# Nanobody mutations against a pimeloyl-ACP methyl ester carboxylesterase

The target is pimeloyl-ACP methyl ester carboxylesterase from Actinomycetes, possibly a single domain of it.

Target sequence: MAGSNGCSTAALLASTAPDRVERLLLAWPATAGDPTMDALARRGLTDRGAPPRSVDALLSGATLRGLSDAEIARLSMPVGVLPALPANPVHQRRTVEALRDLLPHAIELPGCPEPPRRDFAPHLEIFVEAVAAFAA

Starting nanobody, numbered sequentially: QVKLEESGGGLVQAGRSLRLSCAASEHIFRNYTMGWFRQAPGKERESVAVIFNEDGDTSYADSVKGRFTISRDNAKKTLYLQMNSLKPEDTAVYYCAAIDTEYFYIISWGQGTQVTVSS

Predicted complex (target, then binder):
Amino acid sequence: MAGSNGCSTAALLASTAPDRVERLLLAWPATAGDPTMDALARRGLTDRGAPPRSVDALLSGATLRGLSDAEIARLSMPVGVLPALPANPVHQRRTVEALRDLLPHAIELPGCPEPPRRDFAPHLEIFVEAVAAFAA
Amino acid sequence: QVKLEESGGGLVQAGRSLRLSCAASEHIFRNYTMGWFRQAPGKERESVAVIFNEDGDTSYADSVKGRFTISRDNAKKTLYLQMNSLKPEDTAVYYCAAIDTEYFYIISWGQGTQVTVSS
């Protein structure tokens, strides 16, 4: 399971080493391809010391950062997508819809607010149960 | 909760200009990147413009580039959005936001100010 921008790392691992990944869960996937939001992400990565070539690679992609849609579409393992509810500029509904279009076998799990939002805490038990059910 | 307070919205004719203001605390202006976002009826809230805290660099959505200008006045603790050549498509509630770029997280939203552009 991976959340937000971690979804890109997890999807890249599943793409490059599919025999190492039994199931892929993408929680609150961070939206790629929004120029203003990409500028914010670039600044955050640069400030953390990421090299310019790494930053450029990480900000590529139309749906998930760092992957082509063709790479996403080739994922064959079970995939779950857990949307941010409410959707927000970092975690837009269009990313979830694009993932569902690219991955017809993917299931959408019940959405919730993304941590560290304060309104996440009441959802923790339902979130853990959904994740556990997906992993079984 | 951190308070952000937008003002300056209204009804304007297409082609005209409007300037939005957002008052914020000194803590916000010292510590966070600031931005304007907007939400049209039935649509998700989308980014419009950001101004980075450290160096004052800016970024704009493609739909507003060349027409809108974000700026800030640290002494007055006020964020601005100058909106020129307004179009009916710019009709939305406009929100001021404080943004943590390290964790890529929006800390706080204002209450919003309505902008309506008539054709």

All structures and binding outcomes here are computed predictions, not measurements.

## Trial 1: methionine 34 to arginine, glutamate 102 to arginine

Binder Met34 in CDR1 has no stable target contact, while the backbone of Glu102 in CDR3 hydrogen-bonds to target Arg48. With both mutations, the target is predicted to find the nanobody a tighter partner, and both are carried forward. Binder Arg34 makes no stable contact either, and Arg102 only grazes target Arg48, so the contacts do not explain the gain.

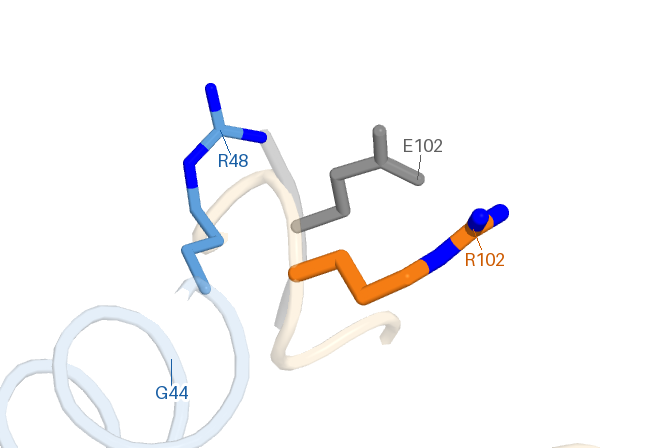
Binder glutamate 102 to arginine near target Gly44 and Arg48, with the old side chain gray, the new one orange and target residues blue. The close-ups each come from a single predicted structure, whose polar contacts are dashed; only those that persist from model to model count as bonds in the text.

## Trial 2: phenylalanine 52 to tryptophan, aspartate 57 to leucine, tyrosine 103 to arginine

In CDR2, binder Phe52 packs against target Ala39, Leu40 and Arg43, and binder Asp57 forms a salt bridge with that arginine. CDR3 Tyr103 brushes target Arg48. The mutations yield a binder predicted to grip far less firmly than the best design so far. Its placement is too uncertain to assign contacts. Tryptophan may be too bulky here, and leucine cannot form a salt bridge, but neither effect is isolated.

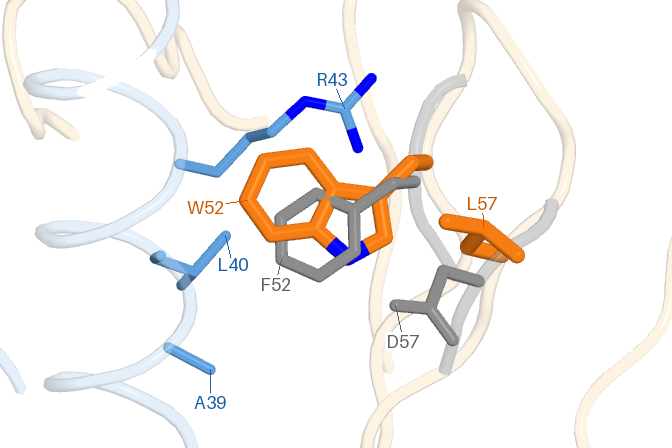
Binder phenylalanine 52 to tryptophan and aspartate 57 to leucine, beside target Ala39, Leu40 and Arg43.

## Trial 3: phenylalanine 52 to glycine, isoleucine 99 to methionine

Binder Phe52 covers target Ala39, Leu40 and Arg43, and CDR3 Ile99 also meets target Leu40. This variant is predicted to bind much less tightly. Binder Met99 keeps the Leu40 contact and Thr33 gains one, but Gly52 scarcely reaches target Arg43. Removing the side chain probably leaves this stretch of helix poorly covered, although methionine may contribute.

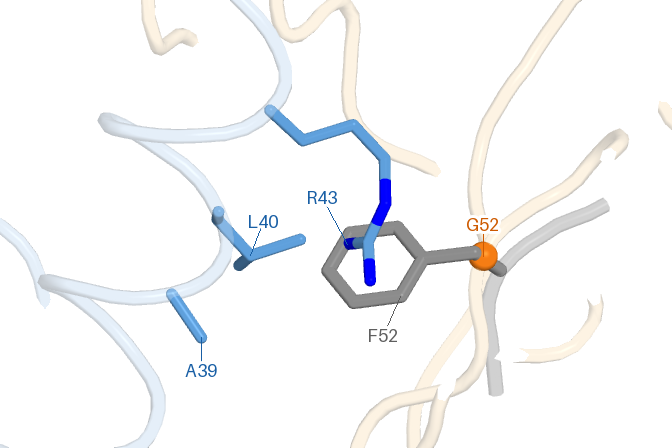
Binder phenylalanine 52 to glycine, beside target Ala39, Leu40 and Arg43.

## Trial 4: aspartate 57 to glutamate, isoleucine 99 to valine, threonine 101 to valine

Binder Asp57 pairs with target Arg43, binder Ile99 rests on target Leu40, and CDR3 Thr101 skims target Leu40, Arg43, Gly44 and Asp47. The predicted verdict is an equivalent binder, and the mutations are not kept. All three replacements reproduce the old contacts, probably because each preserves charge or approximate shape.

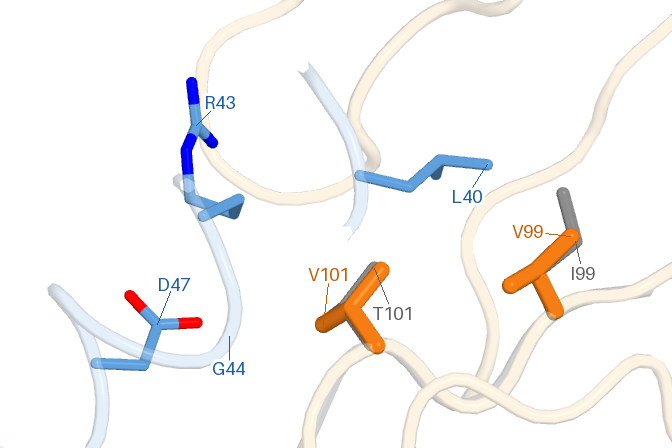
Binder threonine 101 to valine and isoleucine 99 to valine, near target Leu40, Arg43, Gly44 and Asp47.

## Trial 5: isoleucine 99 to phenylalanine

Binder Ile99 packs against target Leu40. After the mutation, predicted affinity is about the same, and isoleucine stays. Binder Phe99 reaches target Met37 as well as Leu40, but binder Asp57 loses its salt bridge to target Arg43. The two changes may offset each other.

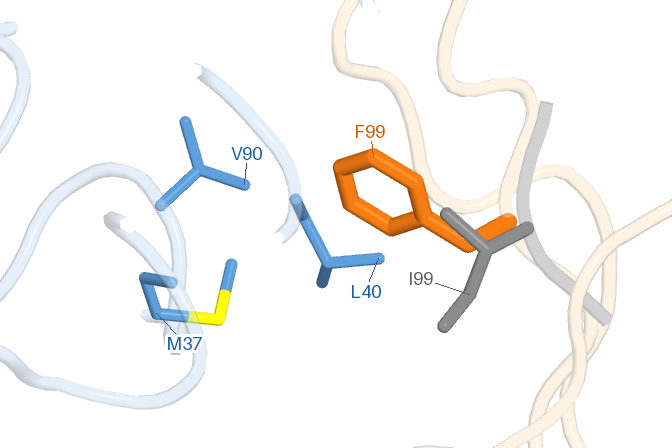
Binder isoleucine 99 to phenylalanine, near target Met37, Leu40 and Val90.

## Trial 6: valine 50 to alanine, phenylalanine 52 to leucine, serine 59 to alanine

In CDR2, Val50 contacts target Thr36 and Leu40, Phe52 contacts target Ala39, Leu40 and Arg43, and Ser59 grazes target Pro35, Thr36 and Ala39. The mutations leave the modelled complex about as stable and are set aside. Binder Ala50 retains target Leu40, binder Leu52 retains target Ala39 and Leu40, and binder Ala59 makes only faint contact. Binder Asp55 loses its salt bridge to target Arg43. The remaining nonpolar packing apparently suffices.

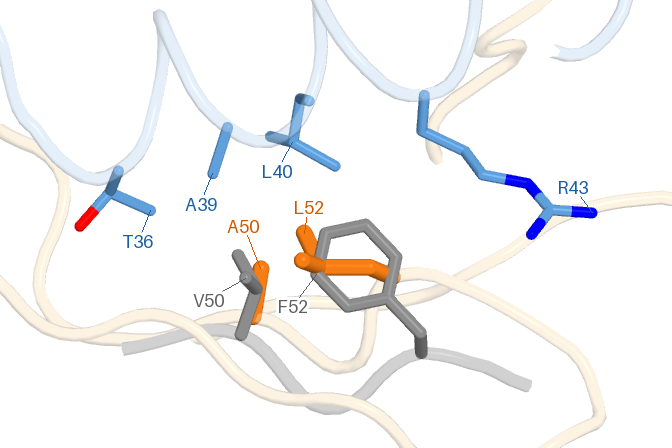
Binder phenylalanine 52 to leucine and valine 50 to alanine, beside target Thr36, Ala39, Leu40 and Arg43.

## Trial 7: aspartate 55 to glutamate

Binder Asp55 in CDR2 forms a salt bridge with target Arg43. With glutamate there, the target is expected to find an essentially unchanged partner, so aspartate remains. The bridge persists, and binder Thr101 now packs against the same arginine. Its flexible side chain can presumably accommodate either acid.

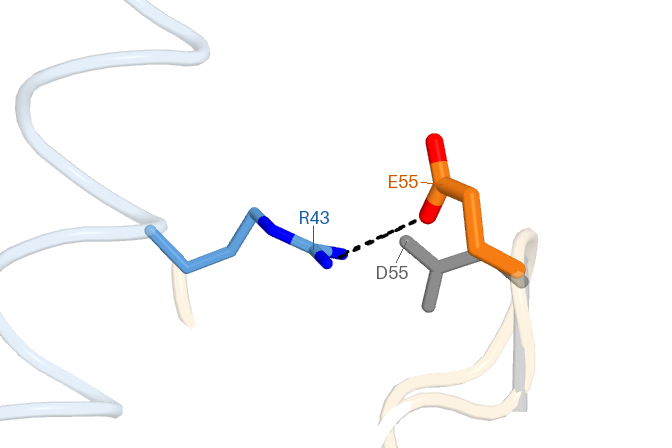
Binder aspartate 55 to glutamate, beside target Arg43.

## Trial 8: serine 59 to valine, threonine 101 to asparagine, isoleucine 106 to serine

Binder Ser59 lightly touches target Pro35, Thr36 and Ala39, binder Thr101 skims the helix around target Arg43, and CDR3 Ile106 lies against target Pro89. The resulting binder is predicted to grip about as firmly and is not retained. Binder Val59 packs against target Thr36 and Ala39, Asn101 stays peripheral, and Ser106 loses the proline. Binder Tyr105 gains target Leu40 and Ala41 while binder Phe104 loses Leu40, suggesting that packing is redistributed without net benefit.

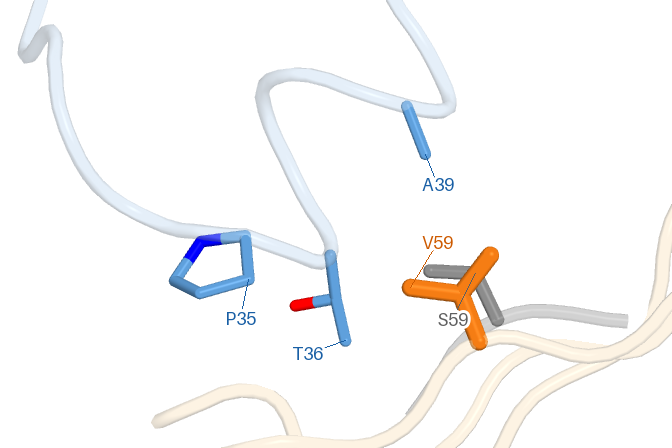
Binder serine 59 to valine, near target Pro35, Thr36 and Ala39.

## Trial 9: phenylalanine 52 to leucine, glutamate 54 to glycine, aspartate 57 to glutamate

Binder Phe52 spans target Ala39, Leu40 and Arg43, CDR2 Glu54 sits near the like-charged target Asp47, and binder Asp57 pairs with target Arg43. This variant is predicted to bind about as tightly as the best design so far, which stands. Binder Leu52 packs only against target Arg43, while Gly54 and Glu57 have no stable contacts. Relief of repulsion may compensate, along with new hydrogen bonds from binder Asn53 to target Arg43 and binder Ser59 to target Pro35.

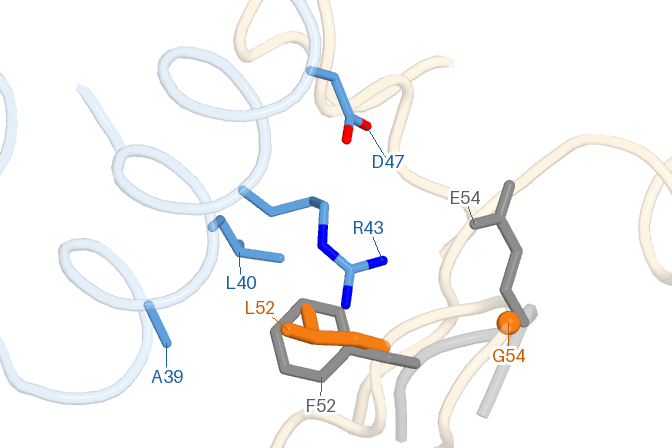
Binder phenylalanine 52 to leucine and glutamate 54 to glycine, near target Ala39, Leu40, Arg43 and Asp47.

## Trial 10: phenylalanine 52 to isoleucine, serine 59 to alanine, tyrosine 105 to arginine

Binder Phe52 rests on target Ala39, Leu40 and Arg43, binder Ser59 grazes target Pro35, Thr36 and Ala39, and CDR3 Tyr105 has no stable contact in the best design so far. The predicted verdict is an improved binder, and all three mutations are carried forward. Binder Ile52 packs against target Ala39 and Arg43, binder Ala59 against target Thr36, and binder Arg105 against target Pro116. Binder Phe104 gains target Arg65. Binder Glu54 no longer lies near target Asp47, and binder Asp55 loses its salt bridge. Broader packing and reduced repulsion may explain the gain, but no single mutation can be credited.

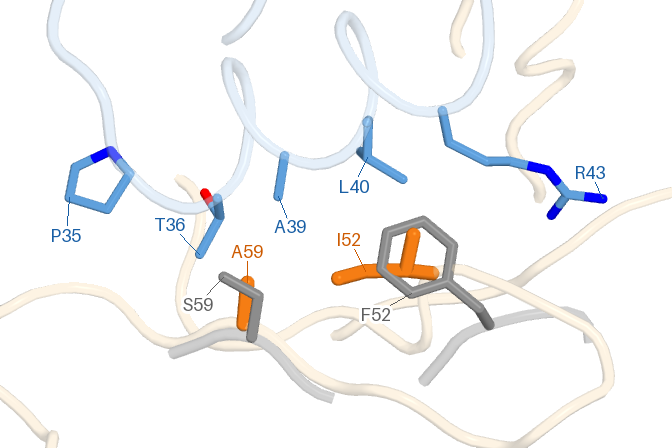
Binder phenylalanine 52 to isoleucine and serine 59 to alanine, near target Pro35, Thr36, Ala39, Leu40 and Arg43.

## Trial 11: isoleucine 99 to phenylalanine

Binder Ile99 still contacts target Leu40, now in a design carrying the trial 10 mutations. After the substitution, predicted affinity is higher, and phenylalanine is kept. Binder Phe99 also contacts target Leu40, so no new partner explains the gain. Since this mutation was neutral in trial 5, its value seems to depend on context: the ring may cover the leucine more usefully once binder position 52 no longer does.

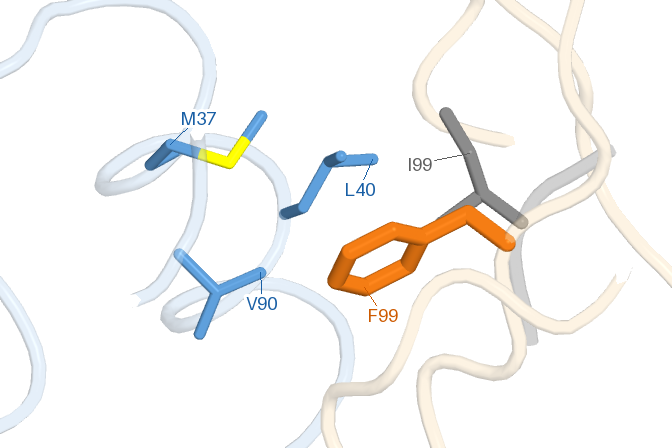
Binder isoleucine 99 to phenylalanine, with target Met37, Leu40 and Val90.

## Trial 12: tyrosine 32 to glutamate, asparagine 53 to arginine, phenylalanine 104 to tyrosine

CDR1 Tyr32 has no stable contact, CDR2 Asn53 brushes target Arg43, and CDR3 Phe104 nestles among target Met37, Leu40, Ala41, Arg65 and Val90. The mutations are predicted to destabilize the complex and are dropped. Binder Glu32 makes no stable contact, while Arg53 presses against the like-charged target Arg43. Binder Tyr104 keeps its packing and adds hydrogen bonds to target Arg65 and the Met37 backbone. Charge repulsion or the cost of burying a hydroxyl may outweigh those bonds.

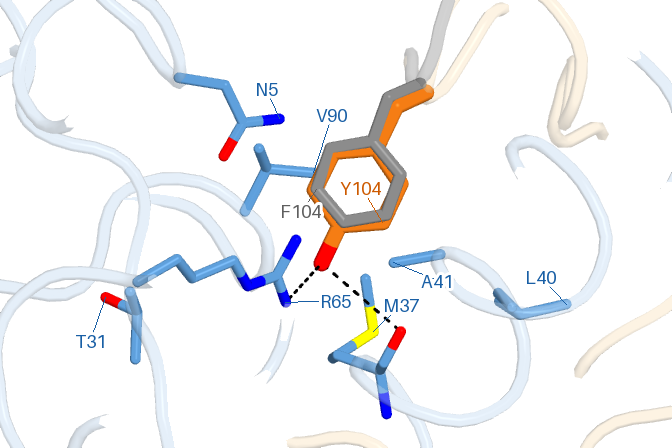
Binder phenylalanine 104 to tyrosine, among target residues including Met37, Leu40, Ala41, Arg65 and Val90.

## Trial 13: threonine 33 to serine, arginine 102 to leucine, tyrosine 103 to arginine

CDR1 Thr33 skims target Leu40 and Arg43. Binder Arg102 hydrogen-bonds through its backbone to target Arg48, which binder Tyr103 grazes. With these mutations, the target is expected to find a similar partner, and none is kept. Binder Leu102 preserves the bond and packs against target Arg48, while Ser33 and Arg103 make little or no contact. Binder Glu54 again approaches target Asp47, perhaps cancelling the added packing.

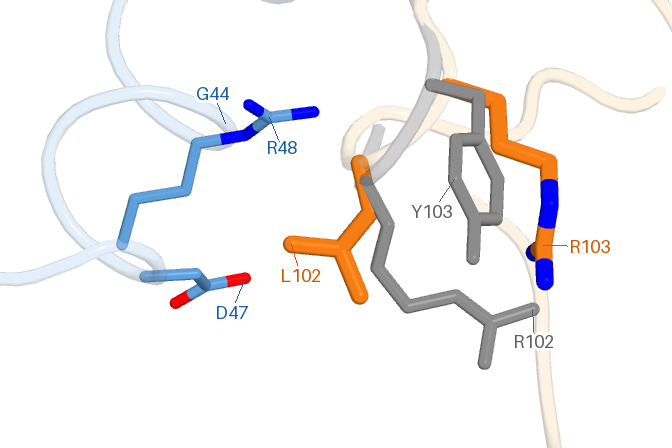
Binder arginine 102 to leucine and tyrosine 103 to arginine, near target Gly44, Asp47 and Arg48.

## Trial 14: tyrosine 32 to glutamate

Binder Tyr32 makes no lasting contact with the target. The mutation yields a binder predicted to grip about as firmly, so tyrosine stays. Binder Glu32 only brushes target Arg43, without a salt bridge. This suggests that the loss in trial 12 arose at binder position 53, 104 or both.

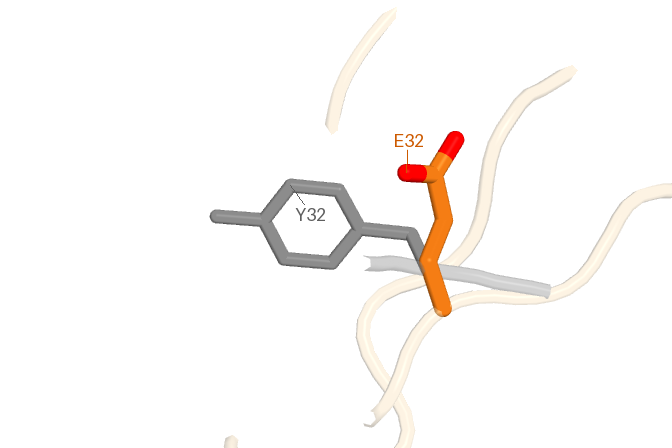
Binder tyrosine 32 to glutamate, with no target residue close enough to draw.

## Trial 15: alanine 59 to asparagine, arginine 102 to isoleucine

Binder Ala59 packs against target Thr36, and the binder Arg102 backbone bonds to target Arg48. This variant is predicted to bind far less tightly and is discarded. Binder Asn59 gains a hydrogen bond to target Thr36 and packing against Ala39, but binder Ile102 loses the backbone bond. Isoleucine's branch near the backbone may disturb the loop where leucine did not, or asparagine may be costly to bury. Neither readily explains so large a drop.

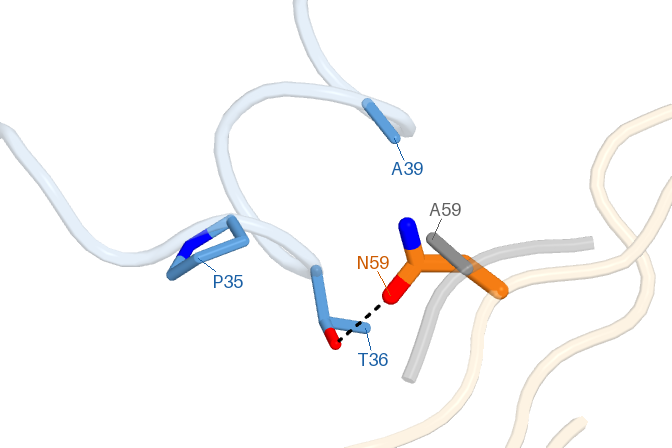
Binder alanine 59 to asparagine, near target Pro35, Thr36 and Ala39.

## Trial 16: threonine 33 to tryptophan, isoleucine 52 to tryptophan, asparagine 53 to tryptophan

Binder Thr33 grazes target Leu40 and Arg43, and binder Asn53 grazes the same arginine. Binder Ile52 packs against target Ala39 and Arg43, with a backbone hydrogen bond to the latter. The predicted verdict is a severely impaired binder, and the mutations are dropped. Binder Trp33 now covers target Ala39, Leu40 and Arg43, Trp52 keeps only its packing against that arginine, and Trp53 has no stable contact. Binder Phe104 loses target Arg65. Three large rings probably crowd this face of the helix.

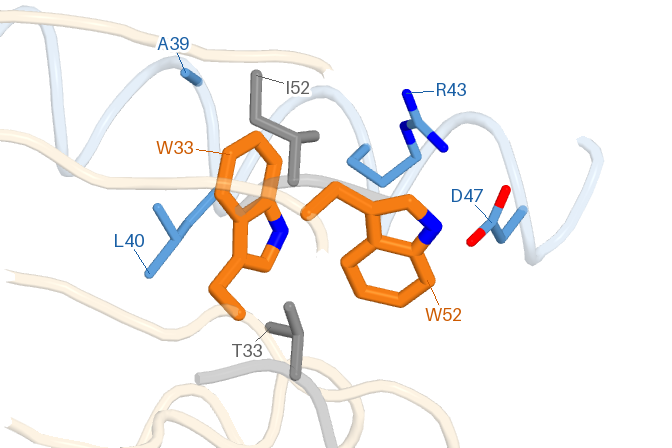
Binder isoleucine 52 to tryptophan and threonine 33 to tryptophan, near target Ala39, Leu40, Arg43 and Asp47.

## The best design and what the predictions favor

The best design comes from trial 11. It carries binder Arg34, Ile52, Ala59, Phe99, Arg102 and Arg105, has a confidently modelled interface, and is predicted to bind far better than the starting nanobody.

Final sequence: QVKLEESGGGLVQAGRSLRLSCAASEHIFRNYTRGWFRQAPGKERESVAVIINEDGDTAYADSVKGRFTISRDNAKKTLYLQMNSLKPEDTAVYYCAAFDTRYFRIISWGQGTQVTVSS

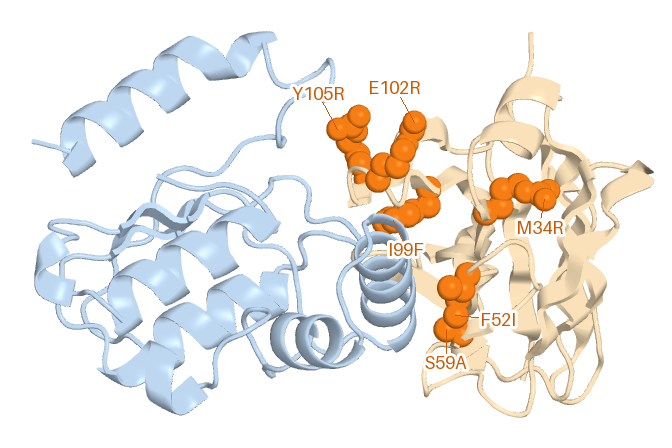
The final complex, with the target pale blue, the binder pale orange and side chains that differ from the start as orange spheres.

The predictions favor nonpolar coverage of the target helix bearing Thr36, Met37, Ala39 and Leu40. On the binder, this means a medium-sized hydrophobic residue at 52, a small one at 59, Val50, and phenylalanines at 99 and 104, with the benefit at 99 depending on its neighbors. Framework Phe37 and Trp109, never varied, join Ile106 against target Pro89, and binder Arg105 reaches target Pro116.

Hydrogen bonds surround this core: binder Ser47 to target Asp34 and Thr36, binder Glu44 to the target Arg93 backbone, and the backbones of binder residues 52 and 102 to target Arg43 and Arg48, respectively. Salt bridges to target Arg43 appear dispensable.

The predictions disfavor variants with glycine or tryptophan at binder position 52, clustered tryptophans, Arg53 with Tyr104, or Asn59 with Ile102, although each was tested only in combination. The last two pairings add hydrogen bonds yet fare worse, so snug packing without crowding or like-charge contacts appears the better guide for this target.